Q: The target is an ArnR1-like winged helix-turn-helix domain-containing protein from Thermoprotei: MDKRSNSISIDLNVIFRILDVISDQQPHIVNEITAKAGLSKATAVKYIPLLELLGLVEIRGRKPKRVLITEKGLRIYTEMLKLYGLLGIQVP

The starting nanobody, numbered sequentially, is: QVQLVESGGGLVQAGGSLRLSCAASGSRHRFYEMGWYRQAPGKQRELVAAIDLFGNPKYADSVKGRFTLSRDNAKNTVYLQMNSLKPEDTAVYYCNVETPGSYWGQGTQVTVSS

Predicted structure:
Amino acid sequence: MDKRSNSISIDLNVIFRILDVISDQQPHIVNEITAKAGLSKATAVKYIPLLELLGLVEIRGRKPKRVLITEKGLRIYTEMLKLYGLLGIQVP
Amino acid sequence: QVQLVESGGGLVQAGGSLRLSCAASGSRHRFYEMGWYRQAPGKQRELVAAIDLFGNPKYADSVKGRFTLSRDNAKNTVYLQMNSLKPEDTAVYYCNVETPGSYWGQGTQVTVSS
Repeated sequence: MDKRSNSISIDLNVIFRILDVISDQQPHIVNEITAKAGLSKATAVKYIPLLELLGLVEIRGRKPKRVLITEKGLRIYTEMLKLYGLLGIQVP
Repeated sequence: QVQLVESGGGLVQAGGSLRLSCAASGSRHRFYEMGWYRQAPGKQRELVAAIDLFGNPKYADSVKGRFTLSRDNAKNTVYLQMNSLKPEDTAVYYCNVETPGSYWGQGTQVTVSS
């Protein structure tokens, strides 16, 4: 049994909820995103750096960190909206 | 829920201009595409122009160079500037918005006389 064969488990609904909060293309502080997206602090601390690594957000400053959606991030967000619409499921 | 308020249609002579507007509200999410379709009597509804969140428009070949689509994201409003109008542009023009789901306006008549 290969203990390292599993891929990183990524919850697309968490990604969507973060991108949805910042889809106005304005800077948002992390605590605001966490609250509006309905995330635990632990989840936000895990996912926001991941989104930066994937090129979906830019992070500016340090106290407070400000998160801005990138062009790639907005494109991914719109594709997720289209997918939810095609599936006929409620958007998280 | 989603509400669309269209304005700007009417009767105009060939070579004239009209500006259509459509203000959208009532979605919990962004309107990731907004635009206009038209339907002439006895014909299928066809895309006229649509614009995405990035501000990138797309146009039917028949209107390129004559029509200009723009959007104001703060107001969730899309504008279609129609110049050099021709009788073949005569149709009912429908606003369309895409958010989870596709939503349509009531339509506004554009009539271009020779």

A: All structures and outcomes here come from comparing computed predictions, not from measurements.

Q: Is predicted binding preserved with the nanobody change Y32→K, in CDR1?

A: No, it's reduced. Neither version is placed reliably on the target, so contacts cannot explain why.

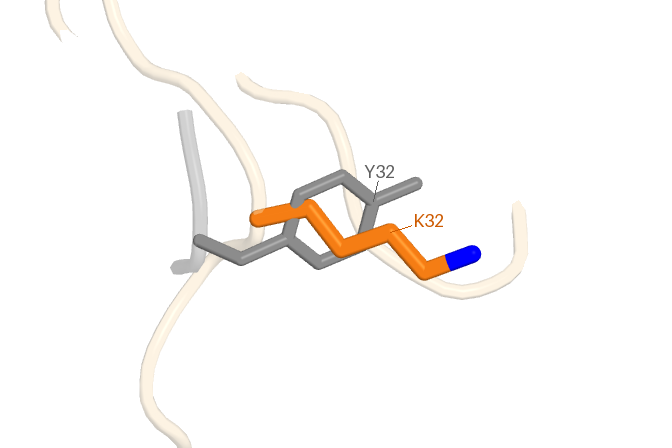
Y32→K, with no target residue near enough to draw; close-ups show old side chains gray, new ones orange and target residues blue. In every panel, a dashed line is a polar contact in that particular model; a bond that most other predictions lack is treated as absent in the text.

Q: Can R30→Y in CDR1 with F54→R in CDR2 be regarded as beneficial?

A: No, the pair is predicted to be detrimental. Placement is uncertain before and after, leaving the cause unknown.

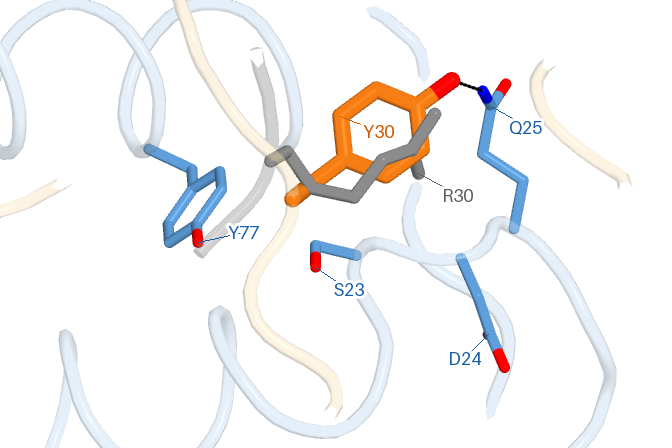
R30→Y with target S23, D24, Q25 and Y77.

Q: Is the candidate with H29→G in CDR1 and T99→Y in CDR3 a stronger binder than the running best?

A: Yes, far stronger in prediction, and it becomes the running best. The nanobody now docks convincingly. G29's backbone and Y99 both hydrogen-bond to target D20, and Y99 rests against target L81 and V91. Glycine may let the loop approach closely while tyrosine bridges polar and greasy surfaces, but their effects cannot be separated.

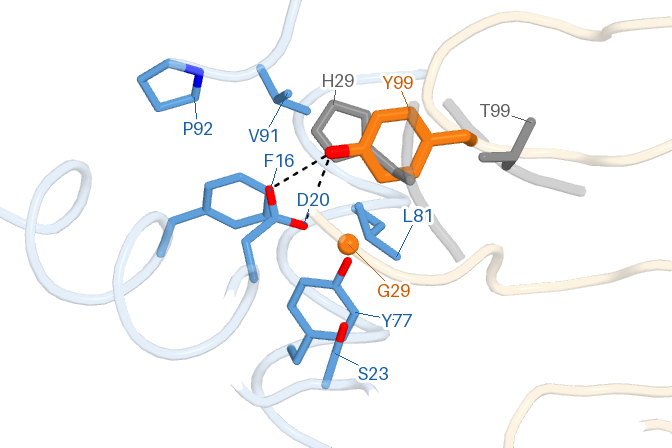
H29→G and T99→Y with target D20, L81 and V91.

Q: G29 bonds to target D20, and Y32 touches target L81. Evaluate G29→F with Y32→W: better, worse or equivalent?

A: A far worse predicted binder, without a dependable docking position. Either larger side chain could crowd CDR1.

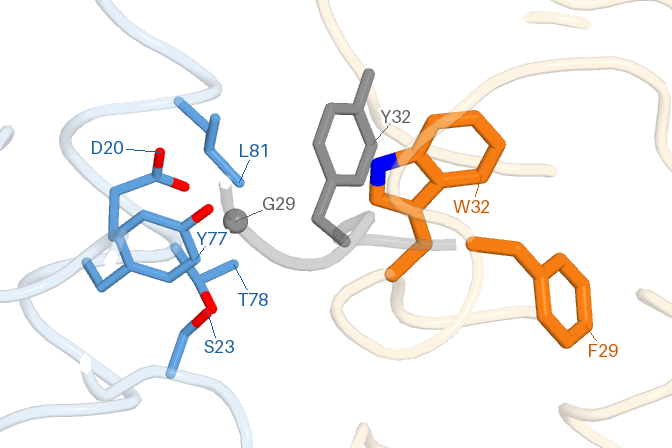
G29→F and Y32→W with target D20, Y77 and L81.

Q: L53, in CDR2, lies against target L74 and Y77. Does G29→Q with L53→Y bind less or more avidly?

A: Much less avidly, as modelled, and the docking becomes uncertain. Glutamine may disturb the backbone bond to D20, or tyrosine may overfill leucine's place.

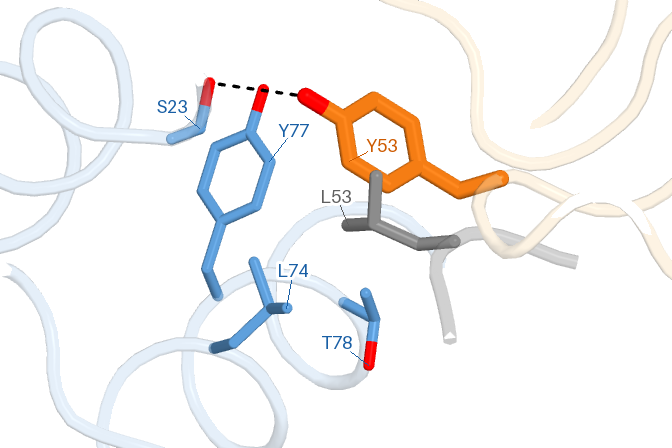
L53→Y with target L74, Y77 and T78.

Q: R28, in CDR1, forms a salt bridge with target D20, hydrogen-bonds to target P92's backbone, and touches V21 and the like-charged R17. F54 meets target L74 and R75. Is binding preserved with R28→H and F54→W?

A: No, predicted binding falls sharply, with no trustworthy placement. Histidine is shorter and mostly neutral, so it probably cannot replace the salt bridge; tryptophan's bulk may also matter.

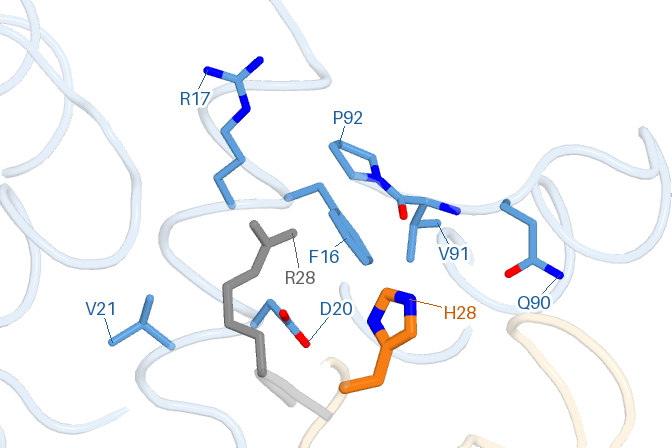
R28→H with target R17, D20, V21 and P92.

Q: R30's backbone hydrogen-bonds to target S23 and Y77, and the residue touches S23 and D24. Is R30→K beneficial alongside G29→H, at the D20 contact?

A: No, the prediction is strongly detrimental. K30 retains similar partners, but H29 touches target V91 instead of bonding to D20, and R28 loses its packing with D20 and V21. A side chain at 29 may displace the loop.

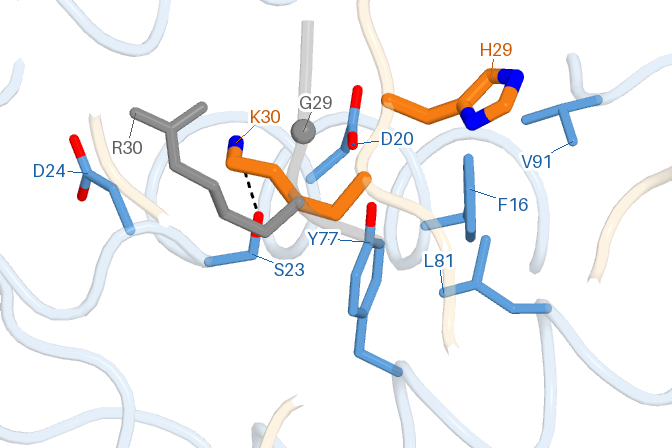
G29→H and R30→K with target D20, S23, Y77 and V91.

Q: Does F54→L alone, at the contact with target L74 and R75, make a stronger binder?

A: Yes, it is predicted stronger and is carried forward. Leucine keeps both neighbours, and nanobody Y32 now also reaches target K82. A smaller hydrophobic side chain may let the surfaces settle together better.

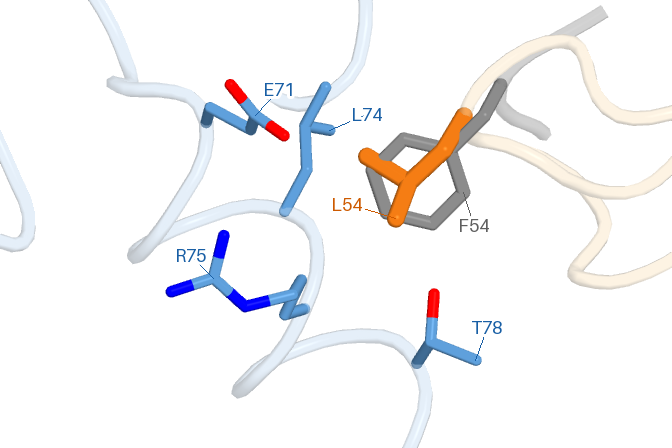
F54→L with target E71, L74, R75 and T78.

Q: G29 now only grazes target D20, S23 and Y77, while Y99 holds D20, L81 and V91. How does G29→D with Y99→N rate?

A: A worse binder in prediction. D29 finds no lasting partner, and N99 keeps only L81. R28 gains a hydrogen bond to target Y77 but loses the one to P92, and its packing with D20 and V21. Asparagine probably lacks tyrosine's reach, and aspartate may be repelled by D20.

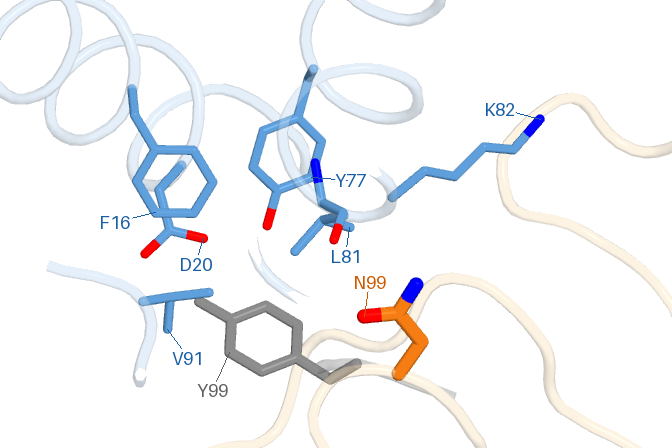
Y99→N with target D20, L81 and V91.

Q: Y32 rests on target T78, L81 and K82, and L53 on L74 and Y77. Does Y32→S with L53→F bind less or more avidly?

A: The expectation is far less avidly, with no clear binding position. Serine may be too short to cover that helix, and a ring at 53 may again fit poorly.

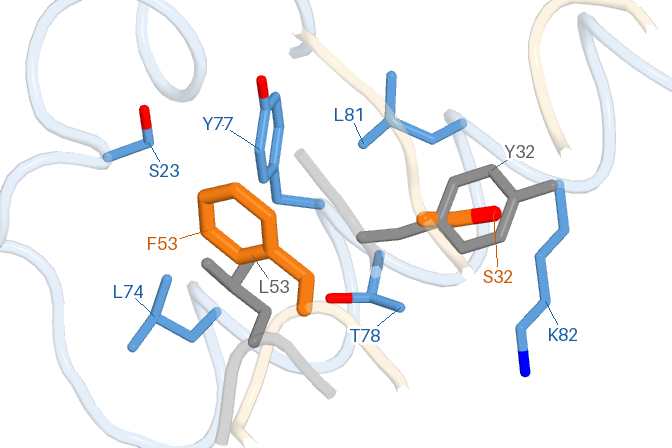
Y32→S and L53→F with target L74, Y77, T78 and L81.

Q: R30 sits by target S23, D24 and Y77, and Y99 by D20, L81 and V91. Does binding survive R30→S with Y99→I?

A: No, modelled binding is greatly reduced and the placement unreliable. Isoleucine has no hydroxyl for D20, and serine offers little surface to D24; either could be responsible.

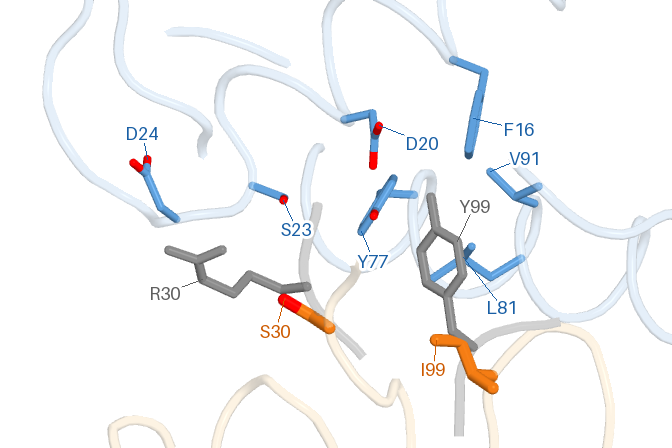
R30→S and Y99→I with target D20, S23, D24 and L81.

Q: Are R28→K and R30→L beneficial, where the arginines meet target D20 and D24 respectively?

A: No, they are predicted to be very detrimental, leaving no credible docking. Lysine keeps the charge but may not bridge D20 and P92 as arginine does, while leucine removes a positive charge near acidic D24.

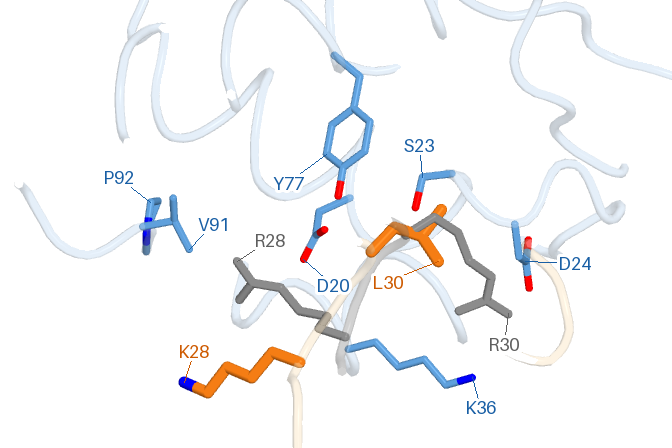
R28→K and R30→L with target D20, D24 and P92.

Q: Y32 covers target T78, L81 and K82, and P100, in CDR3, covers L81, Y84, G85 and V91. Is Y32→R with P100→A stronger?

A: Yes, stronger as computed, making it the running best. R32 keeps tyrosine's partners, presumably through its long carbon stem, while A100 touches only Y84. Target Q25 now hydrogen-bonds to L53's backbone instead of framework N73. These contacts don't clearly explain the gain or single out either change.

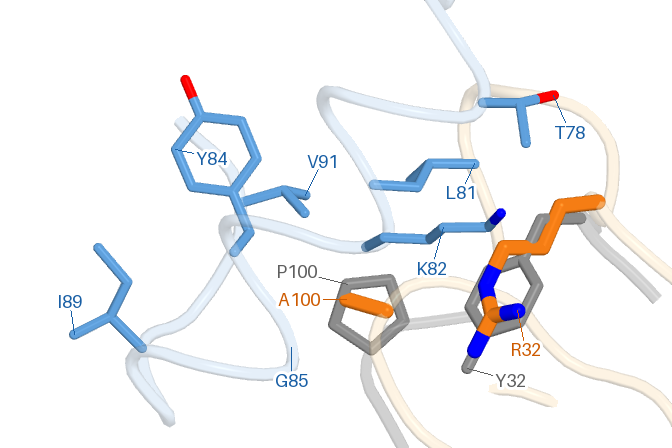
Y32→R and P100→A with target T78, L81, K82 and Y84.

Q: G29 and Y99 both hydrogen-bond to target D20. What is the verdict on G29→I with Y99→V?

A: A much worse predicted binder, whose position is uncertain. Valine cannot supply tyrosine's hydrogen bond, and branched isoleucine may strain the loop.

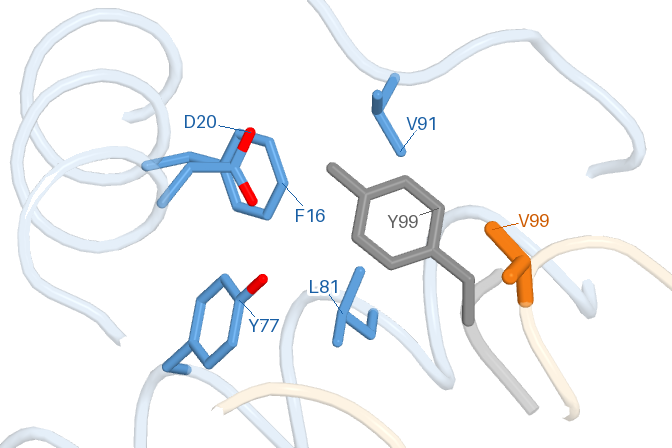
Y99→V with target D20, L81 and V91.

Q: R30 bonds to target S23 and Y77, and A100 touches target Y84. Does R30→W with A100→T bind less or more avidly?

A: Far less avidly, by prediction. W30 keeps only its D24 contact, and T100 meets L81 instead. R28 loses packing with target R17, D20 and V21, and R32 comes near the like-charged target K82. Tryptophan may pry CDR1 away, though threonine could contribute.

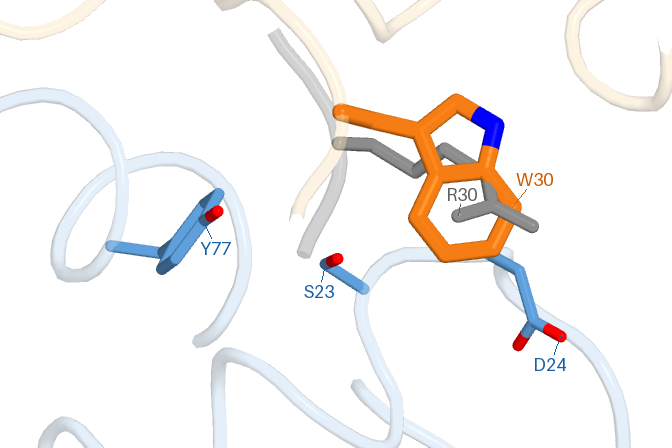
R30→W with target S23, D24 and Y77.

Q: L54 contacts target L74 and R75, and Y99 spans D20, L81 and V91. Is binding preserved with L54→F and Y99→G?

A: No, it is predicted to drop steeply. The nanobody shifts: F54 has no consistent partner, G99 merely brushes target N13, I89 and Q90, and R30 loses its bond to S23. Earlier designs docked with F54, so removing tyrosine is the likelier cause.

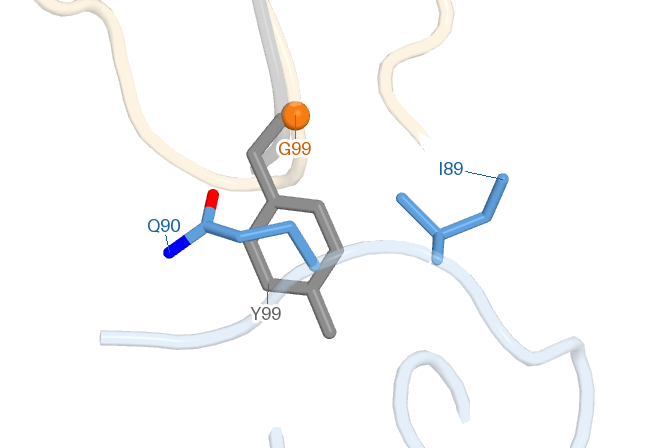
Y99→G with target I89 and Q90.

Q: Which design is best overall, and what does this target want?

A: It carries H29→G, Y32→R, F54→L, T99→Y and P100→A, and is predicted to bind far better than the start, with a confidently modelled interface: QVQLVESGGGLVQAGGSLRLSCAASGSRGRFREMGWYRQAPGKQRELVAAIDLLGNPKYADSVKGRFTLSRDNAKNTVYLQMNSLKPEDTAVYYCNVEYAGSYWGQGTQVTVSS

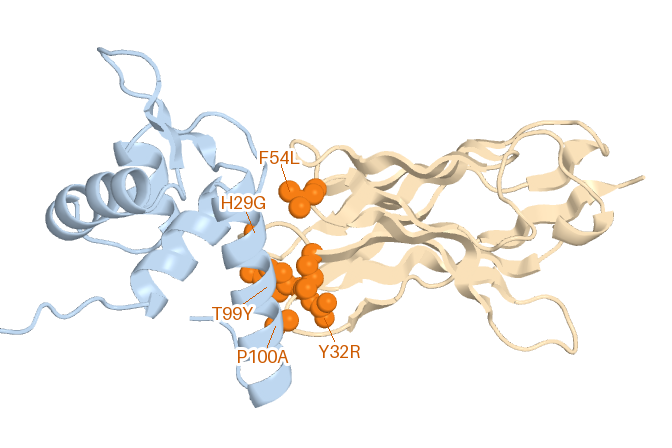
The final complex, with target pale blue, nanobody pale orange and changed side chains as orange spheres.

The predictions favor surrounding target D20 with the nanobody's R28 salt bridge, G29's backbone and Y99's hydroxyl, while the tyrosine ring covers L81 and V91. They favor arginine at 30, lying by D24 with its backbone bonded to S23 and Y77.

Along the target's helix from L74 to Y84, they favor leucines at 53 and 54, a side chain long enough to cover T78, L81 and K82 at 32, and alanine at 100, at least alongside R32.

They disfavor side chains at 29, rings at 53, and replacing R28, R30 or Y99. Those warnings come from paired changes, so each is tentative; only leucine's advantage over phenylalanine at 54 is a gain isolated to one position.